The starting design is a 68-residue helical minibinder that lays its second helix across the β-strands of the Tir chaperone protein CesT, from Burkholderiales. The complexes described here are computer models, and every binding outcome is a prediction drawn from them, with nothing measured.

Target sequence: MSREVAEGLTQFFQSLLDEEGINRGQVQWDEQAQTSDLIFKFDGRNYILIADADDVDFVRLLFPNFWPIENDAELAGALQAISFVNSHCKGVKVHATPDNTNMAATIEFLLTAGQPQMSSALFLRYLRMLNNGAEEFARVMRAMAAPQQG

Starting binder: FEEYIESVLPYLDEDSADTLLDFYIDRHFDSLEAIERGKRIARRALRDKFGPGSDERRRRRRSPLRDA

Backbone model:
Amino acid sequence: MSREVAEGLTQFFQSLLDEEGINRGQVQWDEQAQTSDLIFKFDGRNYILIADADDVDFVRLLFPNFWPIENDAELAGALQAISFVNSHCKGVKVHATPDNTNMAATIEFLLTAGQPQMSSALFLRYLRMLNNGAEEFARVMRAMAAPQQG
Amino acid sequence: FEEYIESVLPYLDEDSADTLLDFYIDRHFDSLEAIERGKRIARRALRDKFGPGSDERRRRRRSPLRDA
């Protein structure tokens, strides 16, 4: 039942992606995580939509691996950029991957799983918000890496 | 994990497959050694499916945000 509800959510988004003509993969069930996952490509970037069978109203959109973190000094700078972006950008949170080797951006939102509704315009706005958060992170990182000249 | 690779590879282009496999490894592998091993397996599978040059194509897919 929880699996069927989570898969129903990803199938709803699958239909929305097809209606918009957006290239996508197949809905994939992850038994260990208890999630239904759907990868898709928009404007040359890969995104993953995740429906959690253990919390079926809660949906996550992920833009993974947008900034490789190459050393501990860069990780320290990334943590500062994370703080700035997450406090100043609407709706998006940026964060390191679990092994601290890359950055990802996430938007999470609530839907009524039995009656999922979302306009294509709102969905596309979520994607733009993800991109804006990642781009702002990059801007802050470049600003911190600039030569410090008196 | 190899069973997961077989379930997703027929339906995805190379860069989406690479992305999804990295995501799966990050989600489920719990040490740096395990992650590196999983990445090696995934990269072998991508080379087998998409042919030689897959490592170079992966490097070209690095996010332009870092290098812009």

Along helix 2, the binder's T19 and L20 lean on the target's I39, and its F23 sits on a hydrophobic patch made of target I48, I50 and L62. Polar contacts flank this middle section. At one end, binder D13 and D15 form salt bridges with target K41. At the other, binder R27 pairs with target D30 and D37, while binder H28 hydrogen bonds to D30. Helix 1 reaches the target's Q28, helix 3 rests near its D99, and helix 4 brings binder L65 against target F66, A134 and E135, with binder R66 next to target E70 and E74.

Each variant carries one or more replacements in the binder and is compared with the parent, meaning the leading design at that point.

D13→L makes the binder less likely to bind, by the model. The aspartate, in the loop before helix 2, forms a salt bridge with target K41, whereas the leucine finds no lasting partner. The binder's V8, L12 and T19 also lose contacts with target Q28 or I39, although T19 picks up target N65. The likely cost is the missing charge pair, which a hydrocarbon side chain cannot supply. The parent keeps D13.

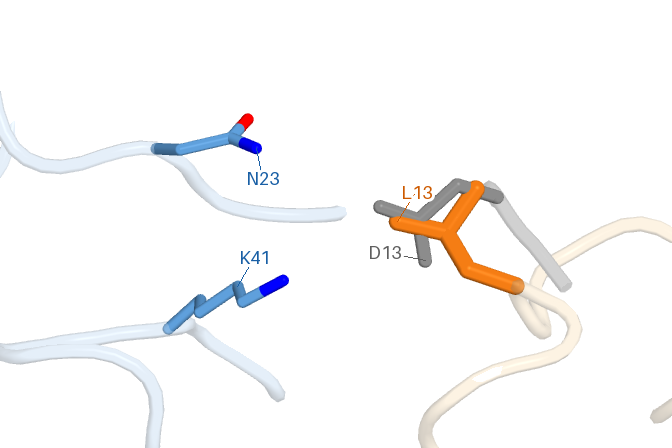
D13→L beside target N23 and K41, with the old side chain in gray, the new one in orange and the target's residues in blue. Throughout, dashed lines are the polar contacts of just the one model drawn; a bond that most other predictions lack is treated as absent in the text.

With H28→I, the model again finds binding less likely. The histidine hydrogen bonds to target D30 and lies against target Q32 and A33, but the isoleucine only grazes Q32. Binder Y4 and Y24 gain contacts with D30, which is not enough to compensate. This largely polar corner probably wants a side chain that can donate a hydrogen bond, and the replacement is dropped.

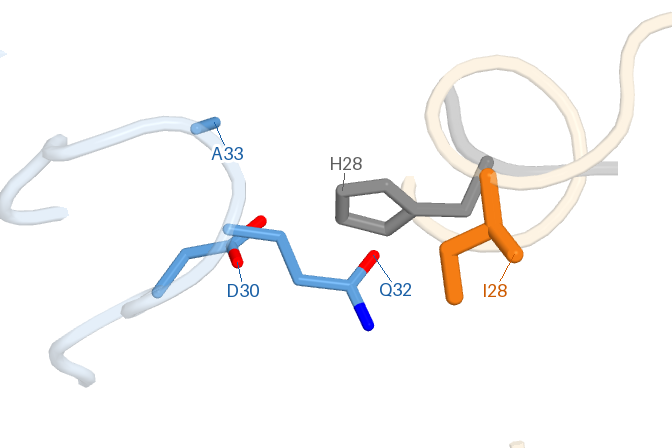
H28→I with target D30, Q32 and A33.

L12→N leaves the predicted chance of binding about where it was. The leucine rests on target I39, while the asparagine merely brushes that residue and target G25, Q26 and Q28. Nearby, binder S16 and T19 give up hydrogen bonds to target N46 and gain contacts with I39 and I48 respectively. Either these changes balance out or the leucine contributes little to begin with. The parent is unchanged.

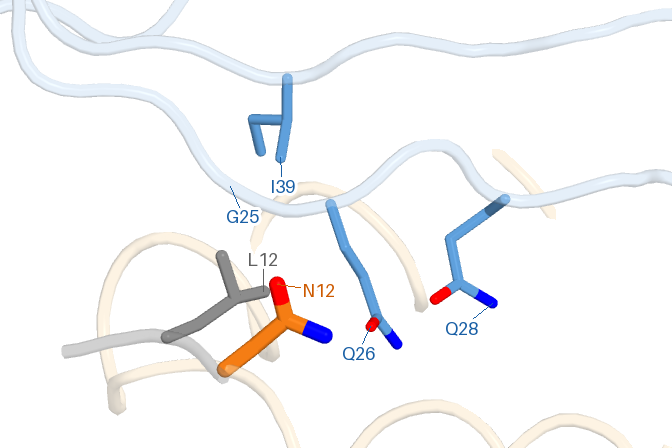
L12→N with target G25, Q26, Q28 and I39.

The variant L32→F is about as likely to bind as the parent, by the model. The leucine in helix 3 touches target D99, and the phenylalanine has no consistent contact with the target. A hydrophobic side chain gains little from lying against an aspartate, which may be why the loss goes unnoticed. L32 stays.

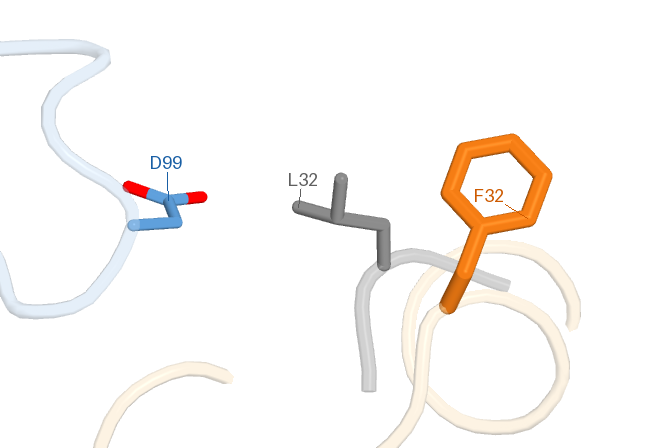
L32→F next to target D99.

For S7→N, the model sees no real difference in the likelihood of binding. Serine and asparagine both just skim target Q28 from helix 1. One small polar side chain takes the place of another without adding a firm interaction, so the serine remains.

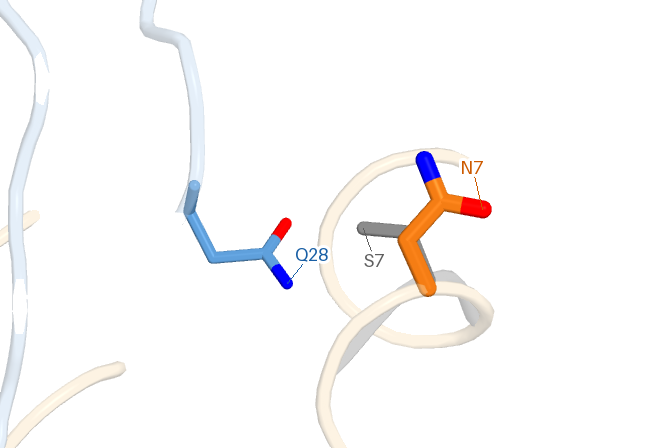
S7→N next to target Q28.

H28→N gives a design that is more likely to bind, by the model. The asparagine preserves the hydrogen bond to target D30 and the contact with target Q32, lets go of A33, and adds a backbone hydrogen bond with Q32. Elsewhere the changes are mixed: binder Y4 reaches D30 and L12 reaches target G25, while binder S16 loses its bond to target N46. Set beside the isoleucine result, this suggests that a compact polar group suits the position, satisfying D30 while letting the backbone settle against the target's loop. This variant becomes the parent.

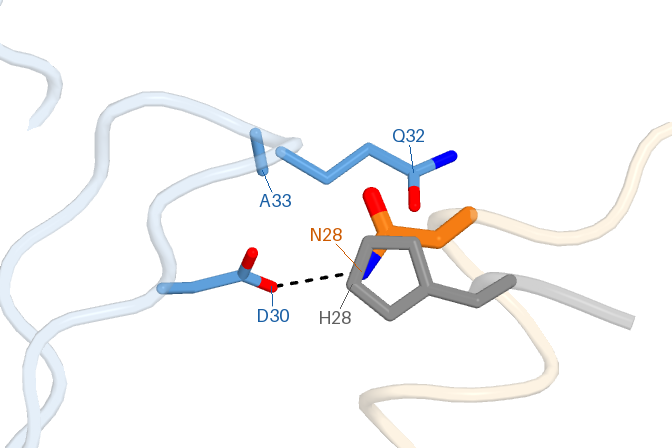
H28→N with target D30, Q32 and A33.

The pair N28→L/L65→M is far less likely to bind, by the model, which can no longer place the binder on the target with any certainty. In the parent, N28 hydrogen bonds to target D30 and Q32, and L65 lies against target F66, A134 and E135. Leucine has no side-chain donor for D30, so the earlier isoleucine result makes position 28 a reasonable suspect. The more flexible methionine could also contribute, however, and this variant cannot separate the effects. Neither replacement is kept.

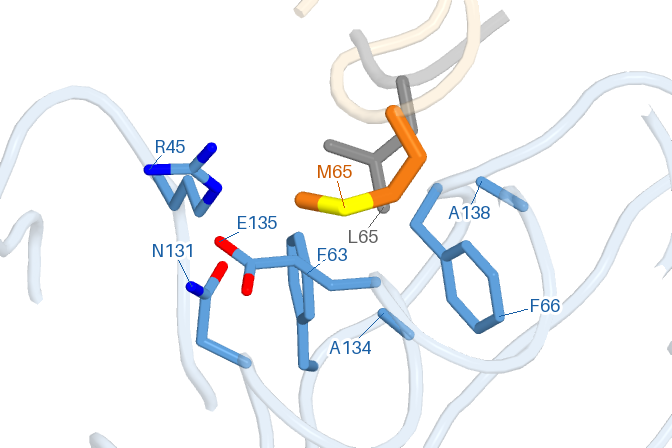
The L65→M replacement with target R45, F63, F66, N131, A134, E135 and A138.

D26→W lowers the modelled likelihood of binding. The aspartate touches target P98 and sits close to the like charge of target D99. Tryptophan removes that repulsion and spreads over T97 and P98, which looks attractive locally. But contacts shift some distance away: binder L12, S16 and L20 lose their hold on target G25, I39 and Q28 respectively, while binder Y4 and S7 form new hydrogen bonds. The very large ring may nudge the whole helix out of its preferred position. D26 is retained.

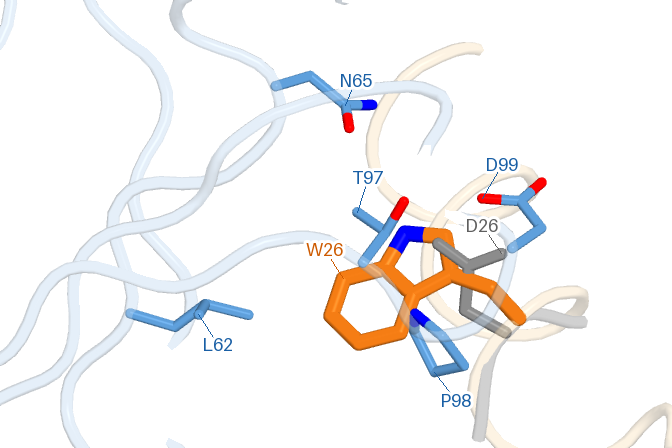
D26→W with target L62, N65, T97, P98 and D99.

After L12→F, the binder is more likely to bind, by the model. Where leucine reaches target G25 and I39, the phenylalanine covers Q26 and Q28 as well. Helix 1 also engages target Q28 through binder Y4 and S7, and binder T19 meets target I48, though D15 and T19 lose their hydrogen bonds to target N46. A broad, flat ring seems to span this stretch of loop and strand better than leucine or asparagine can. F12 joins N28 in the new parent.

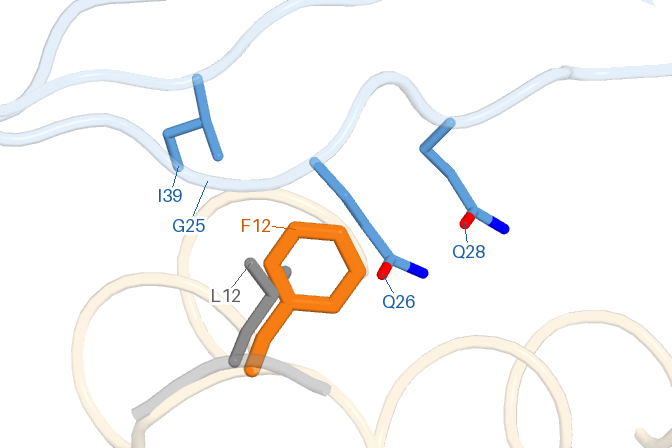
L12→F with target G25, Q26, Q28 and I39.

By the model, R27→N is much less likely to bind, and no reliable bound arrangement emerges. In the parent, the arginine forms salt bridges with target D30 and D37, hydrogen bonds to T35 and lies against A33. Asparagine is neutral and much shorter, so it presumably can neither reach across this acidic patch nor balance its charge. The result points to R27 as an anchor, and it stays.

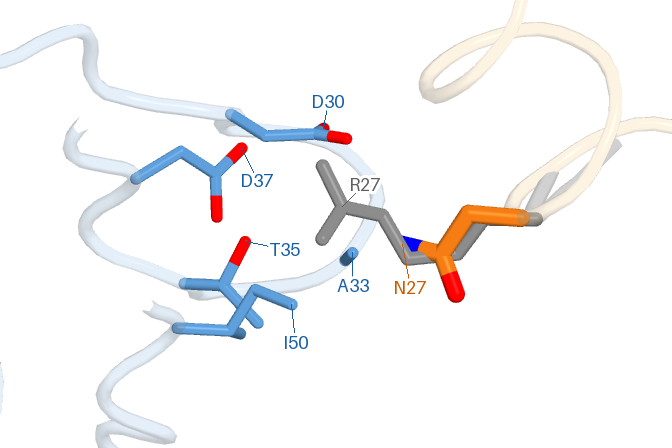
R27→N, with the variant laid onto the parent's pose, near target D30, A33, T35, D37 and I50.

S63→G/L65→F comes out with much the same predicted likelihood of binding as the parent. The serine's contact with target P68 gives way to a faint brush of glycine along target N65 to P68. The phenylalanine still lies on target F66, A134 and E135 and extends to R45 and F63, but lacks the leucine's backbone hydrogen bonds with F66 and R142. The site evidently has room for a ring, at least alongside the glycine, though gains and losses may be cancelling. The parent keeps S63 and L65.

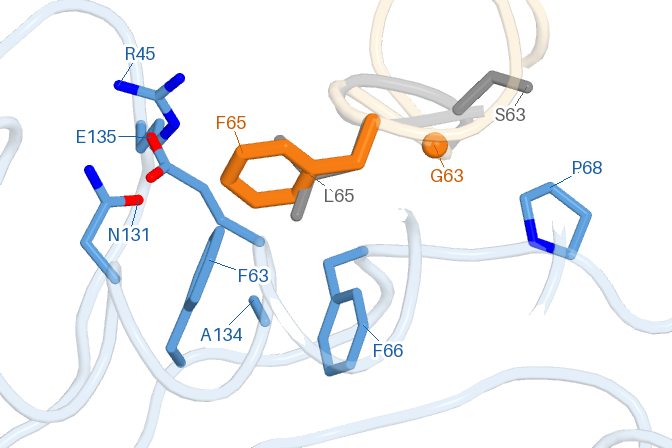
S63→G/L65→F with target R45, F63, F66, P68, N131, A134 and E135.

R61→Y is neither more nor less likely to bind, by the model. The arginine only skirts target N46 and N65, and the tyrosine only skirts N65. With so little contact either way, the position appears peripheral, and the replacement is not carried forward.

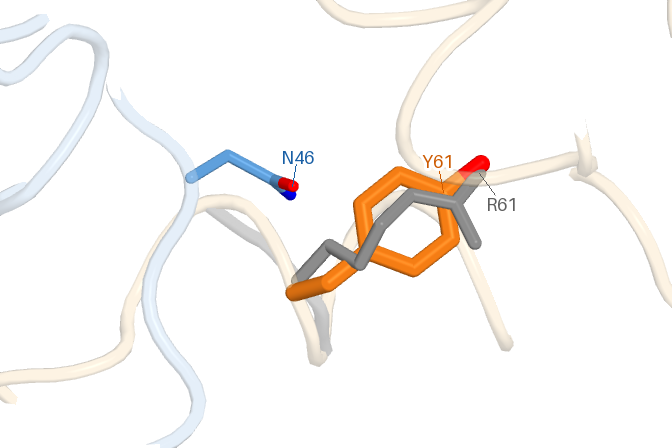
R61→Y near target N46.

With F12→Y, the predicted odds of binding hold roughly steady. The tyrosine keeps a ring against target Q28 and I39 and adds a hydrogen bond to Q28. It gives up the contacts with target G25 and Q26, and binder V8 comes away from Q28. The trade looks even, consistent with the aromatic ring being the useful feature here. F12 remains.

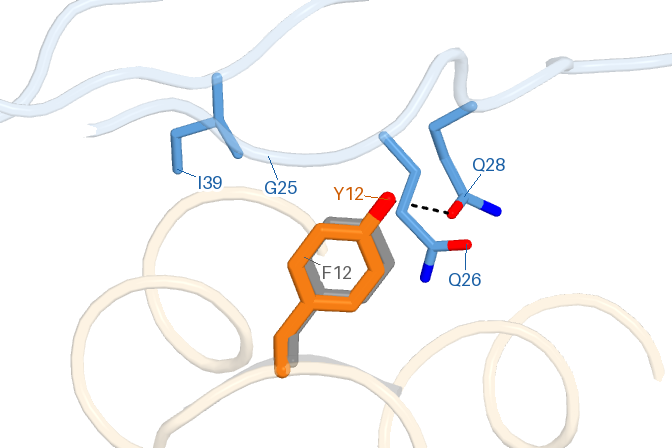
F12→Y with target G25, Q26, Q28 and I39.

D26→N makes no appreciable difference to how likely the model finds binding. The asparagine holds the contact with target P98, removes the negative charge next to target D99 and hydrogen bonds to that residue's backbone. Binder D15 and T19 also regain their bonds to target N46. The contacts do not explain why all this brings no gain, though it suggests that the like-charge pair costs little. The aspartate stays.

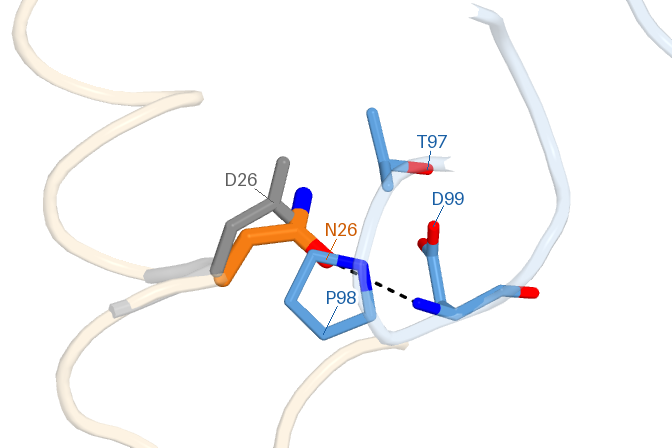
D26→N with target T97, P98 and D99.

The variant L20→M is less likely to bind, by the model. Leucine sits on target I39, and methionine keeps that contact while stretching to target Q28. At the same time binder F12 loses Q28, although binder D15 and T19 gain hydrogen bonds to target N46. One reading is that the longer side chain competes with the ring of F12 for the same surface. The parent keeps L20.

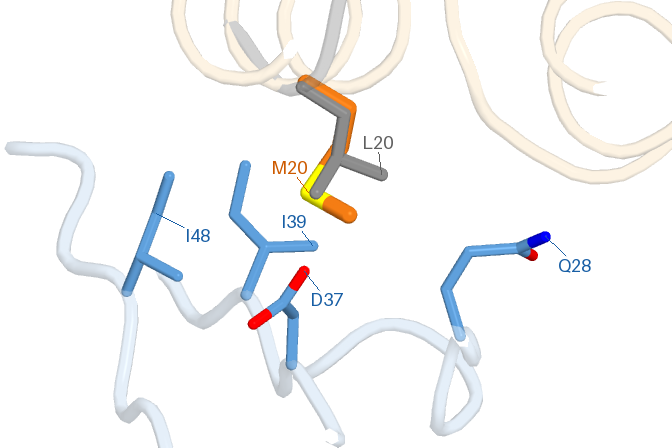
L20→M with target Q28, D37, I39 and I48.

K39→Y sharply reduces the likelihood of binding in the model, which fails to settle on a dependable complex. The lysine, on helix 3, forms a salt bridge with target D99 in the parent. Tyrosine removes the positive charge and puts a bulky ring in its place. The lost charge pair is a plausible cause, but without a trustworthy structure, crowding or a disturbed binder fold cannot be excluded. K39 is kept.

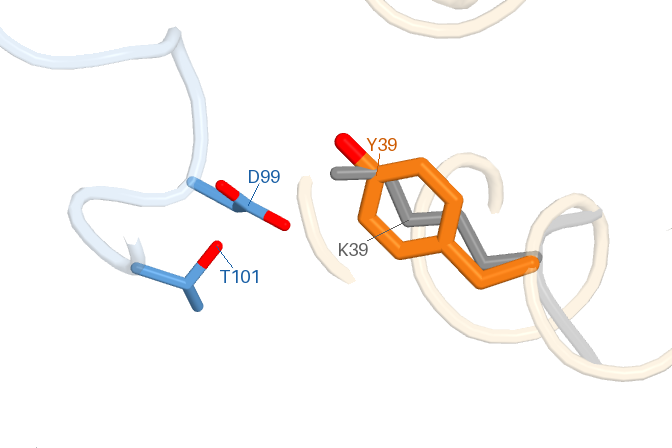
K39→Y, with the variant superimposed on the parent's pose, near target D99 and T101.

For D26→F, binding is predicted to be about as likely as before. The phenylalanine extends the aspartate's contact with target P98 to T97 and D99, while binder I35 loses its contact with D99. Since both asparagine and phenylalanine are tolerated, tryptophan's poorer showing, on an earlier parent, more plausibly reflects its size than the loss of charge. D26 again stays in place.

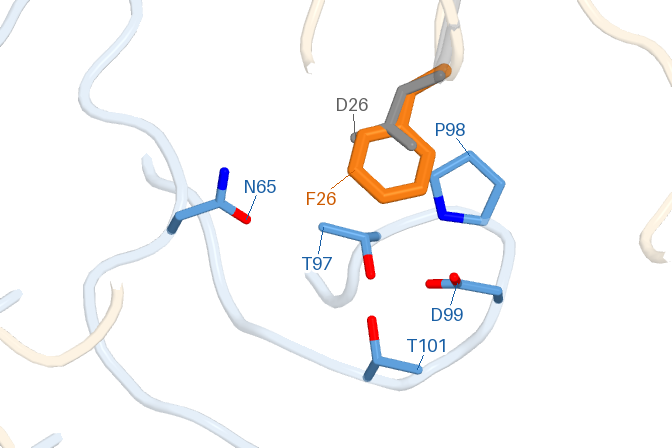
D26→F with target N65, T97, P98, D99 and T101.

T19→V/P64→R is more likely to bind than the parent, by the model. Valine has nearly the shape of threonine with a methyl in place of the hydroxyl, and it keeps the contacts with target I39 and I48 while adding one with N46. At binder position 64, the proline's contact with target F66 is exchanged for a hydrogen bond from arginine to the backbone of target G44. Helix 4 adjusts too: binder L65 reaches target A138 and binder R66 makes a backbone hydrogen bond with target R142, while backbone bonds with target F66 and N102 are lost. A nonpolar side chain beside the isoleucines and a reseated helix 4 are both credible explanations, and neither replacement is tested alone. Both are carried forward.

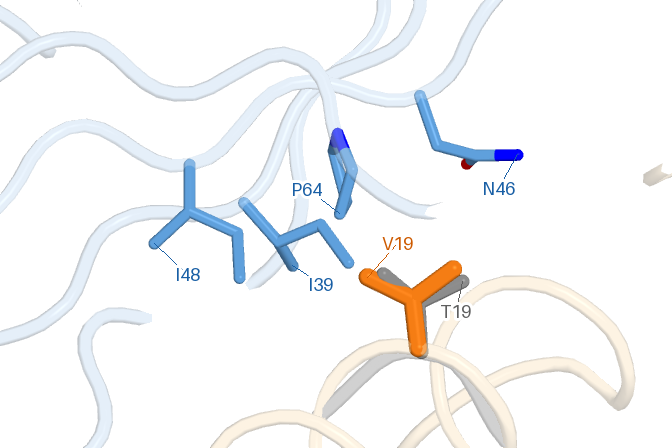
T19→V with target I39, N46, I48 and P64.

That variant is the best design overall. It differs from the start by L12→F/T19→V/H28→N/P64→R and, by the model, is far more likely to bind, with a confidently predicted interface.

Final binder: FEEYIESVLPYFDEDSADVLLDFYIDRNFDSLEAIERGKRIARRALRDKFGPGSDERRRRRRSRLRDA

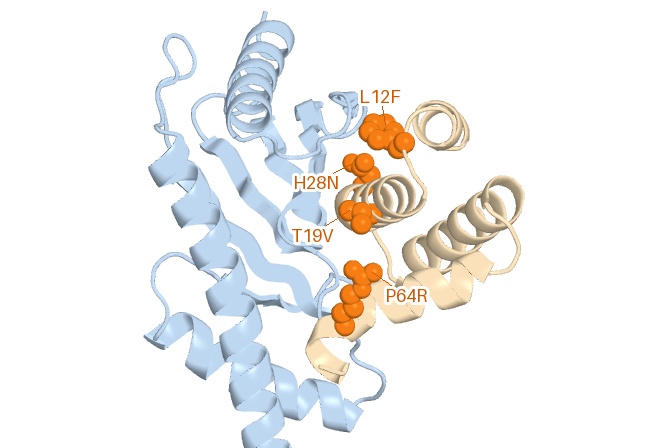
The whole final complex, with the target in pale blue, the binder in pale orange and the side chains that differ from the start as orange spheres.

For this target, the predictions favor a hydrophobic middle with well-matched polar residues on either side. The middle consists of an aromatic ring at binder position 12, phenylalanine or tyrosine, over target Q28 and I39, followed by V19 and L20 on I39 and F23 on the target's I48, I50 and L62. F23 is never varied, so its role rests on its contacts alone. Around these, the model prefers an aspartate at binder position 13 for target K41, an arginine at 27 for target D30 and D37, a small hydrogen-bonding residue such as asparagine at 28 for target D30 and Q32, and a lysine at 39 for target D99. Helix 4 supplies a further foothold through a hydrophobic residue at 65 against target F66 and A134, with R64, which is supported only in combination with V19, reaching the target's G44.

The predictions argue against stripping the charge from binder positions 13, 27 or 39, putting an aliphatic side chain at 28, lengthening L20 to methionine, or placing something as large as tryptophan at 26. Binder positions 7, 32 and 61 tolerate the replacements tried, as does 26 short of tryptophan, but none of these changes makes modelled binding more likely.